Designing a minibinder against a universal stress protein

The target, a nucleotide-binding UspA-family protein from Propionibacterium: MTYKRILVGVDGSEQATRAFHAACELAASQSASVHVVQVIDRDRLVRSPYGGGEEFYEHQVNRARENVAACLAEGRRLGIDVQGETISGSASLLLGRELPKEYEIDLIVLGSTGLSAVERLLLGSRSNYVLRNAPCDVLIVR

The starting design, a 76-residue minibinder: PPPPDLDAPPVDGFELEDRGGQRLVFRFLGHRLSAESRAAVREVKRRFAAGELSLAEALAAFRRIAARERERLRRQ

This is the structural model for those sequences.
């Protein structure tokens, strides 16, 4: 039993980078493809009390594209079948429901900023939503 | 983000730590594990931490444990 189509959510954090590398390790061992996504929430970024509105959103889009491009370059260097995109929307819904269904994903890999207890996990809301609602296996990397 | 589904079954994950101290959680649908399955999970965790299992092997072992637990619950 092997994975064939792996979805990785990235956001520029160290945890997301570790998640990406875990996905690459699995993909190399199983000849799986990896789909790398960074989700950007335009509404939250534009309305942020600390942001500069539309300019801040555009800056974050550019950063997201750079993050995805770096993952693609690394995945290709490792010989992995890797594709990627940036998408505007809800990270929880896109990563947990919509993209897995659209791309027939059989494993979702995410980084988590949350802390864990031994058998019950205290996760960030995004990772918790994905873990609870995804139609496939989920790997959370810390 | 959507609110949590308060009527959903409890969600459990299998937490691993590799030799480098990296922690990973693999999703396992919520239910209480039997004592046998808890022991099996601990052994997978130990072997992965010791470098005796690759990530792919550890996840395959967890999938087998999860499948056994689903079958046990179906019989209840």
């Amino acid at each position: 039993m092997t994975y064939k189509r792996i979805l990785v959510g990235v956001d520029g954090s160290e945890q997301a980078t570790r998640a990406f590398h875990a996905a690459c390790e699995l993909a190399a061992s199983q000849s799986a493809s990896v789909h790398v996504v960074q989700v950007i929430d335009r509404d939250r970024l534009v309305r942020s009390p600390y942001g500069g509105g539309e300019e801040f959103y555009e800056h974050q889009v550019n950063r997201a594209r750079e993050n995805v491009a770096a993952c693609l370059a690394e995945g290709r260097r490792l010989g992995i079948d890797v594709q990627g995109e940036t998408i505007s929307g809800s990270a929880s819904l896109l990563l947990g429901r919509e993209l897995p269904k659209e791309y027939e994903i059989d494993l979702i890999v995410l980084g988590s900023t949350g802390l864990s207890a031994v058998e019950r996990l205290l996760l960030g809301s995004r990772s918790n939503y994905v873990l609870r609602n995804a139609p496939c296996d989920v790997l959370i990397v810390r | 983000p959507p609110p949590p589904d308060l009527d959903a079954p409890p969600v459990d994950g299998f937490e691993l730590e590799d030799r480098g101290g990296q922690r990973l959680v693999f999703r396992f649908l919520g239910h209480r594990l039997s004592a046998e399955s808890r022991a099996a999970v601990r052994e997978v965790k130990r072997r992965f931490a010791a470098g005796e299992l690759s990530l792919a092997e550890a996840l395959a072992a967890f999938r087998r444990i999860a499948a056994r637990e689903r079958e046990r619950l179906r019989r209840q």

The site includes the target's C-terminal strand (D137 to V141, followed by R142), the helix and loop leading into it, the helix bearing E25 and L26, and the N-terminus. The binder's second strand pairs with that terminal strand through the backbones of R23, V25 and R27, while its second helix lays L55, L59 and R63 against the target nearby.

All structures and binding changes here are computational predictions, not observations. Each mutant is built on, and compared with, the best design so far. Residues are the binder's unless marked as the target's.

1. Given R23K/L24D/F26M/L55M, predicted binding drops sharply, and no reliable pose emerges. L24 originally rests on target L139 and V141, F26 on target D137 and L139, and L55 on the target's E25 helix. Burying aspartate against hydrophobic residues is a likely cost, though the four mutations cannot be separated.

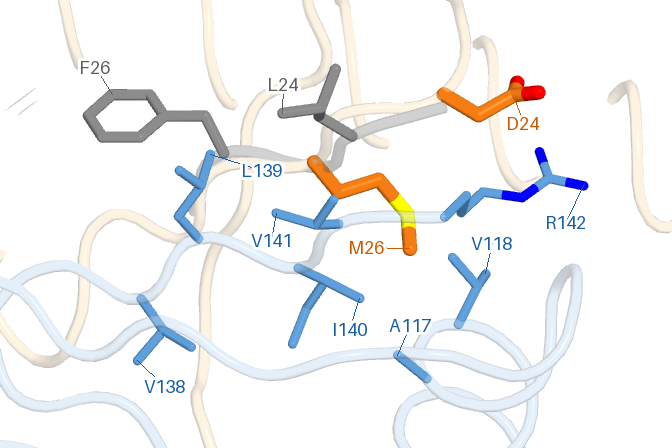
F26M and L24D near target L139, I140 and V141, with old side chains gray, new ones orange and target residues blue. Dashes in these pictures mark polar contacts in a single prediction; the text goes by what most predictions agree on, which may be fewer bonds.

2. The R27M/L55H/R63Q combination greatly reduces predicted affinity, leaving the pose uncertain. R27 normally hydrogen-bonds to the backbone of target L131, A134 and C136, which methionine's side chain cannot do. Glutamine cannot keep R63's salt bridge to target D137, and histidine makes position 55 more polar.

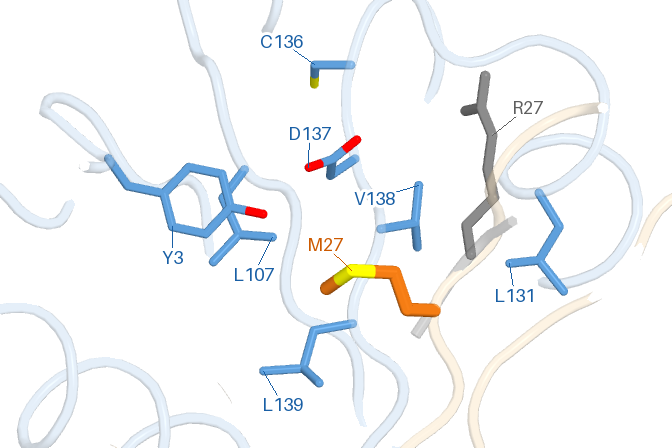
R27M near target L131, C136 and V138.

3. The D5L/A8L/A56V/R63Y mutant is predicted to bind far less tightly and cannot be placed reliably. The first three positions only graze the target, so suspicion falls on R63, whose charge pairing with target D137 is beyond tyrosine.

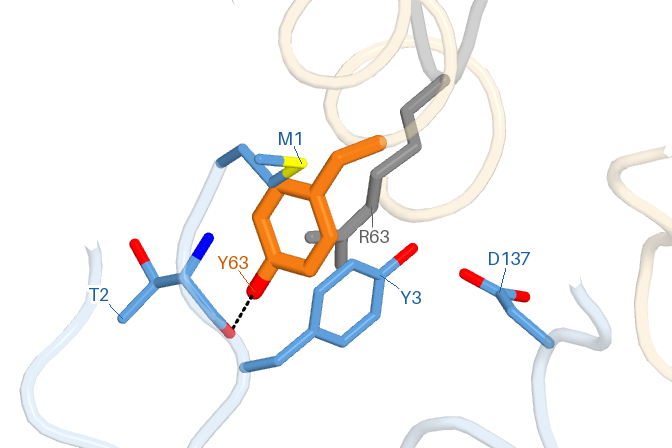
R63Y beside target M1, Y3 and D137.

4. Given G13V alone, predicted binding drops. Neither glycine nor valine at this first-strand position makes lasting contact with the target, so the contacts offer no explanation.

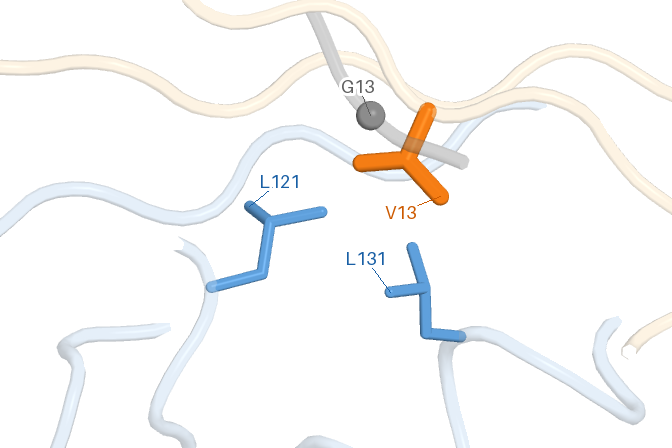
G13V with target L121 and L131.

5. The D12S/G13V/G20D/Q22R combination greatly enhances predicted affinity and becomes the best design so far. Q22 lay against target R18 and V141; arginine instead forms a salt bridge with target E25. R27 also gains a hydrogen bond to the backbone of target R132. The other three positions make no lasting contact. The new charge pair is a plausible cause, but it is not isolated. Notice that G13V, unfavorable alone, is carried forward with the group.

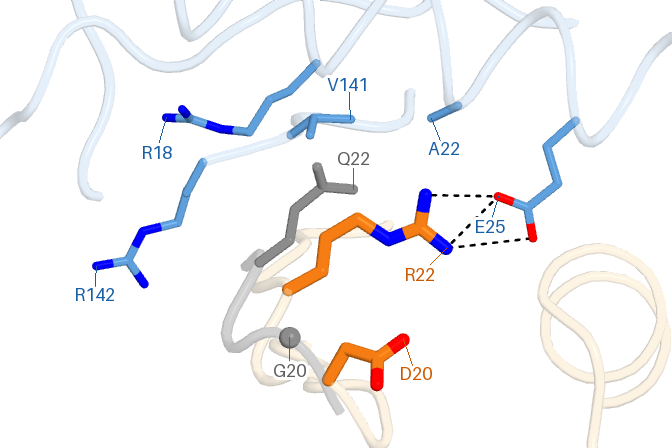
Q22R and G20D near target R18, E25 and V141.

6. The L24W/V25W/R27M/A56L mutant is predicted to bind less tightly. The larger side chains find room: W24 stays on target L139 and V141, W25 adds target L115 and R142, and L56 adds target L26. But M27 keeps only the strand-pairing part of arginine's hydrogen bonding, the pose shifts, and R22 loses its salt bridge. Extra packing apparently fails to repay the lost polar contacts.

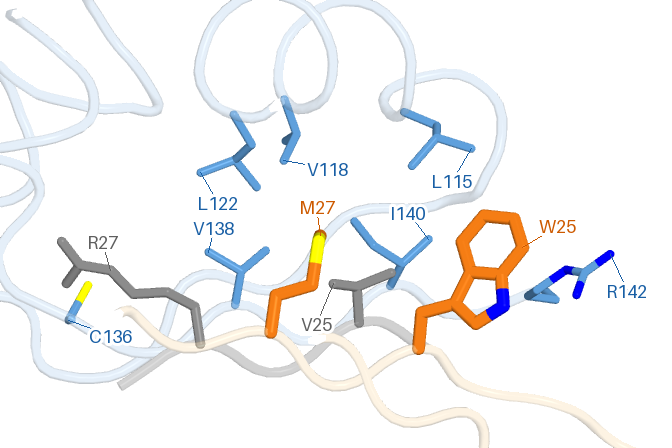
R27M and V25W near target L115, V138, I140 and R142.

7. Given F26R, predicted binding drops sharply. Phenylalanine covered target D137 and L139, whereas arginine holds on to neither, despite the aspartate's opposite charge. The binder shifts, parting R23 from the backbone of target R142, L24 from target V141, and R27 from the backbone of target L131. This single mutation suggests that hydrophobic packing here keeps the whole strand seated.

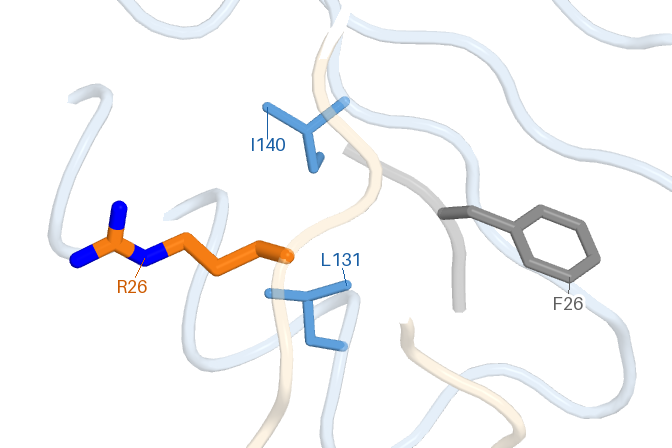
F26R with target L131 and I140, the earlier binder overlaid on the new pose.

8. The E15D/L24V/F28Y combination greatly reduces predicted affinity. Aspartate, one carbon shorter, loses E15's salt bridge to target R142, and R27 lets go of the backbone of target R132. V24 still meets target L139 and V141, though with a smaller side chain, and Y28 leans on target D137, which F28 only brushed. Shortening at 15 or 24 may be responsible.

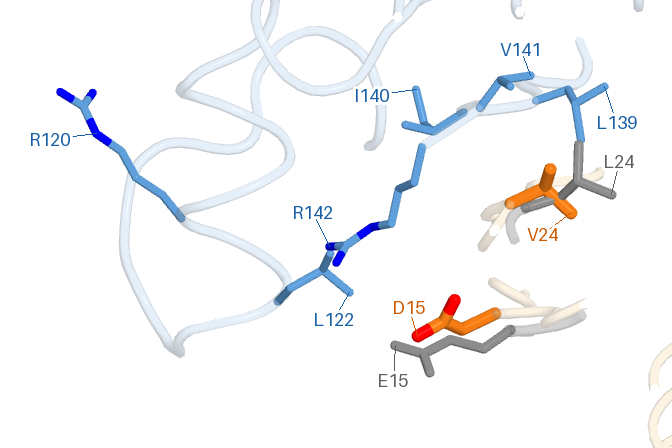
L24V and E15D near target L139, V141 and R142.

9. The P9T/E15F/R63I mutant is predicted to bind far less tightly, with no dependable pose. P9 had no lasting contact. The other mutations put hydrophobic side chains where E15 paired with target R142 and R63 with target D137, probably a poor match for those charges.

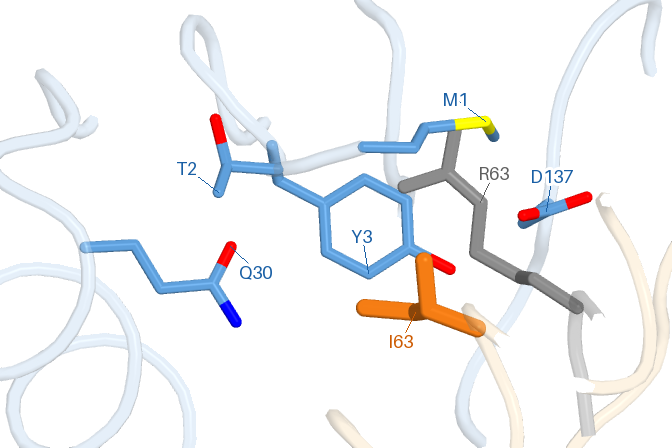
R63I beside target M1, Y3 and D137.

10. Given D5E/L55P/R63L, predicted binding drops sharply and the pose is unresolved. D5E is conservative and lies outside the stable interface. Proline may distort the helix where L55 sat on target E25 and L26, and leucine at 63 cannot pair with the charge of target D137.

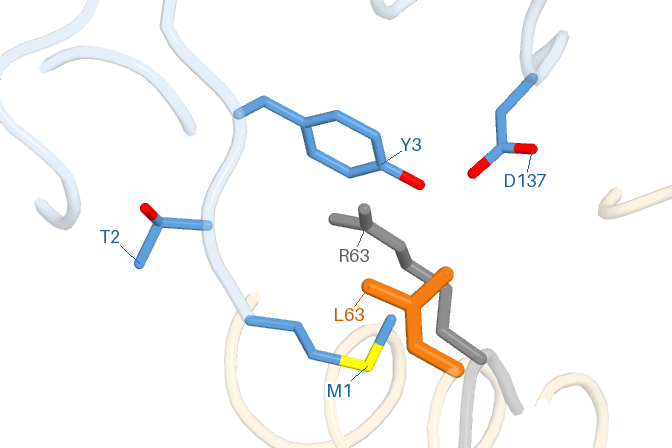
R63L near target M1, Y3 and D137, the mutant overlaid on the earlier pose.

11. The V13F/R23E/L24V/F28R combination greatly reduces predicted affinity. F13 gains packing on target L131 and V138, but V24 no longer reaches target V141, and R28 only skims target L131. E23 keeps its backbone bond and escapes arginine's like-charge encounter with target R142, only to face another with target E25. R22's salt bridge disappears, as do R27's bonds to target L131 and R132. Repulsion and thinner packing may both contribute.

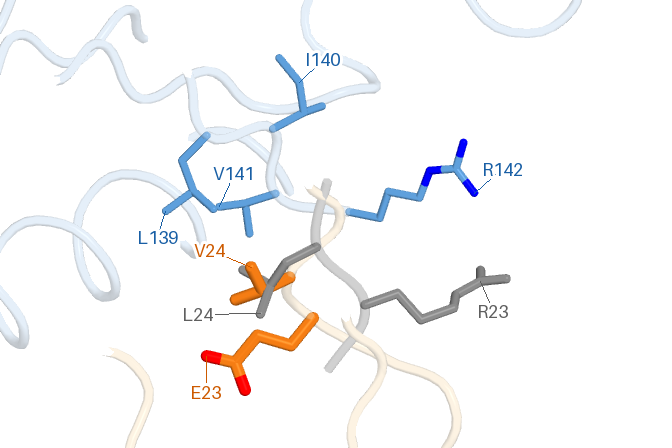
R23E and L24V along target L139 to R142.

12. The R27K/L55V/R63Y mutant is predicted to bind far less tightly and finds no convincing pose. Lysine keeps the charge at 27 but lacks the broad guanidinium group suited to several backbone carbonyls at once. Valine offers target L26 less than L55 did, and R63's salt bridge is again removed. Any of these could matter.

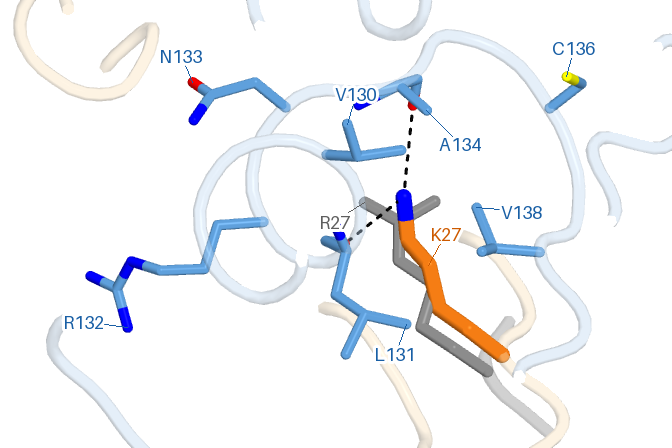
R27K near target L131, R132, A134 and C136.

13. Given V41I, predicted binding stays about level. This first-helix position makes no lasting target contact with either side chain, consistent with an extra carbon mattering little. The mutation is not kept.

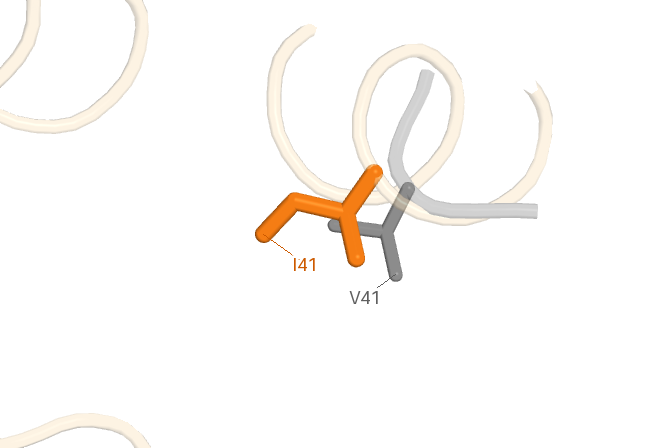
V41I, with no target residue close enough to draw.

14. The D5S/E15P/R22L/L24E combination greatly reduces predicted affinity, and no trustworthy pose remains. D5 had no lasting contact, but the other mutations remove the charges that paired with target R142 and E25 and bring glutamate to hydrophobic target L139 and V141. Proline may also disrupt the binder's first strand.

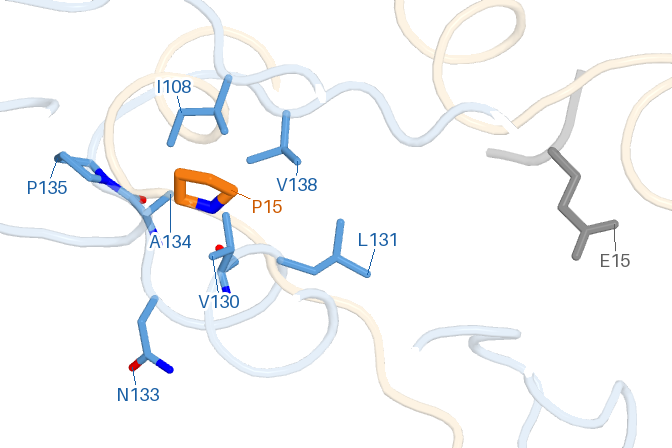
E15P with target L131, A134 and V138, the mutant overlaid on the earlier pose.

15. The P10L/F28M/R32P mutant is predicted to bind far more tightly and becomes the best design so far. Flexible M28 settles against target D137, and neighboring L29 now packs on target C136 and makes a backbone hydrogen bond to target D137. Loop positions 10 and 32 make no lasting contact before or after. Y28 also met target D137 in mutant 8, so that packing is no guarantee; the longer strand contact may matter more, though no one mutation can be credited. E15's salt bridge is lost, so it is evidently dispensable here.

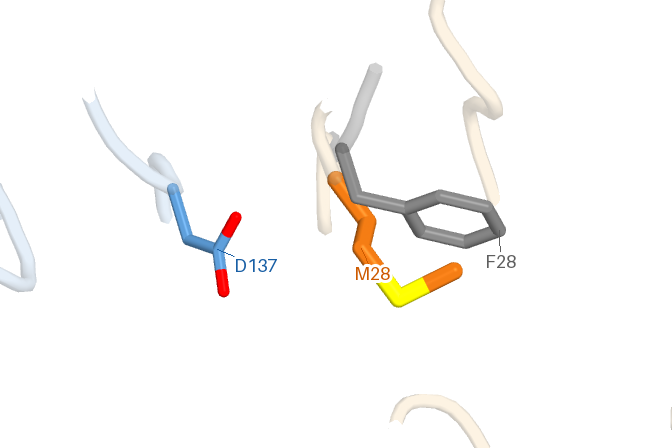
F28M beside target D137.

16. Given H31P, predicted binding rises, and this mutation is carried forward. Neither residue makes lasting target contact, but R64 in the second helix now rests on target M1. Proline may stiffen the loop after the second strand and so act indirectly.

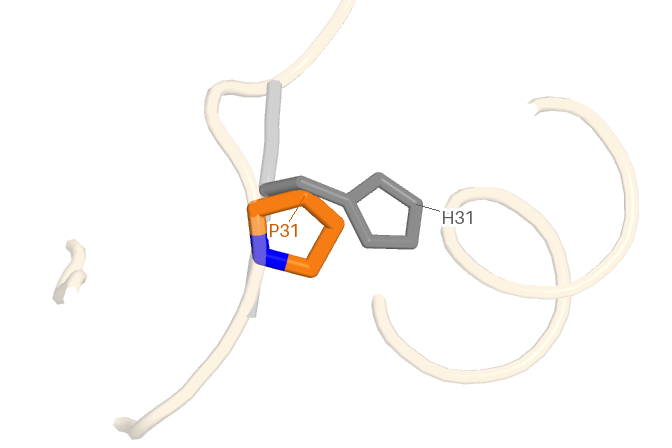
H31P, with no target residue within drawing range.

17. The A60G substitution is roughly neutral for predicted affinity. Alanine and glycine both just brush target M1, so the methyl group seems to contribute little. Alanine is retained.

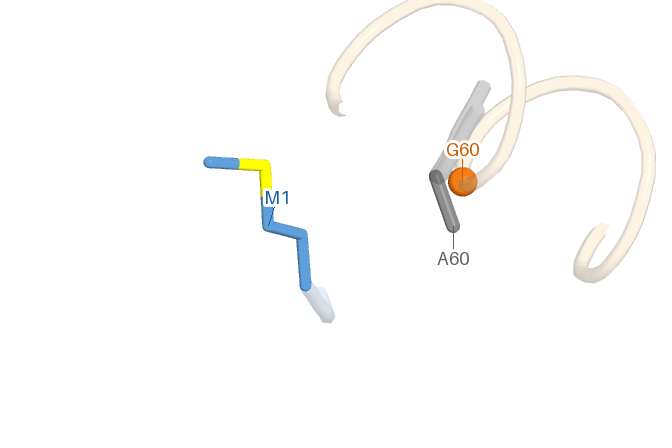
A60G near target M1.

The best design overall is mutant 16, which carries P10L/D12S/G13V/G20D/Q22R/F28M/H31P/R32P. It has a confidently modelled interface and is predicted to bind far more tightly than the starting design.

Its sequence: PPPPDLDAPLVSVFELEDRDGRRLVFRMLGPPLSAESRAAVREVKRRFAAGELSLAEALAAFRRIAARERERLRRQ

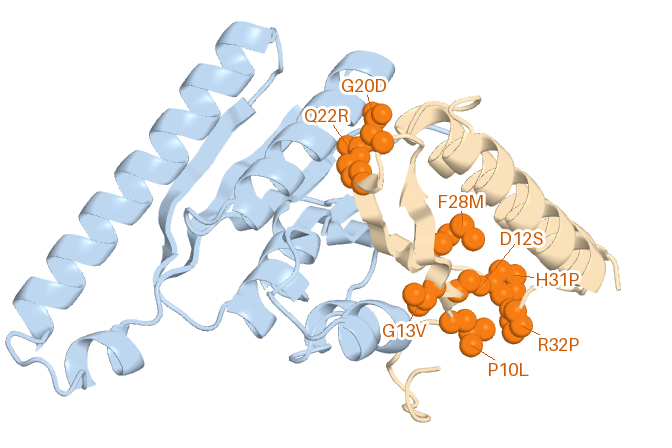
The final complex, with the target pale blue, the binder pale orange and side chains that differ from the start as orange spheres.

What does this target want? The predictions favor a strand paired with its C-terminal strand through R23, V25 and R27, and extended to L29 at target C136 and D137. Along it, they favor leucine at 24 and phenylalanine at 26 over the hydrophobic patch around target L139, arginine at 22 opposite target E25, and arginine at 27 bonding to the target backbone between L131 and C136. From the helix, they favor L55 and L59 on target L26, with R63 against the target's N-terminus and D137. Beyond the strand, proline at 31 helps, and M28 and P32 belong to a favorable group.

The predictions disfavor charge at 24 or 26, shrinking L24, an acid at 23 near target E25, and replacing R27, L55 or R63. Of these warnings, only the one against arginine at 26 rests on a single mutation; the others are inferred from combinations.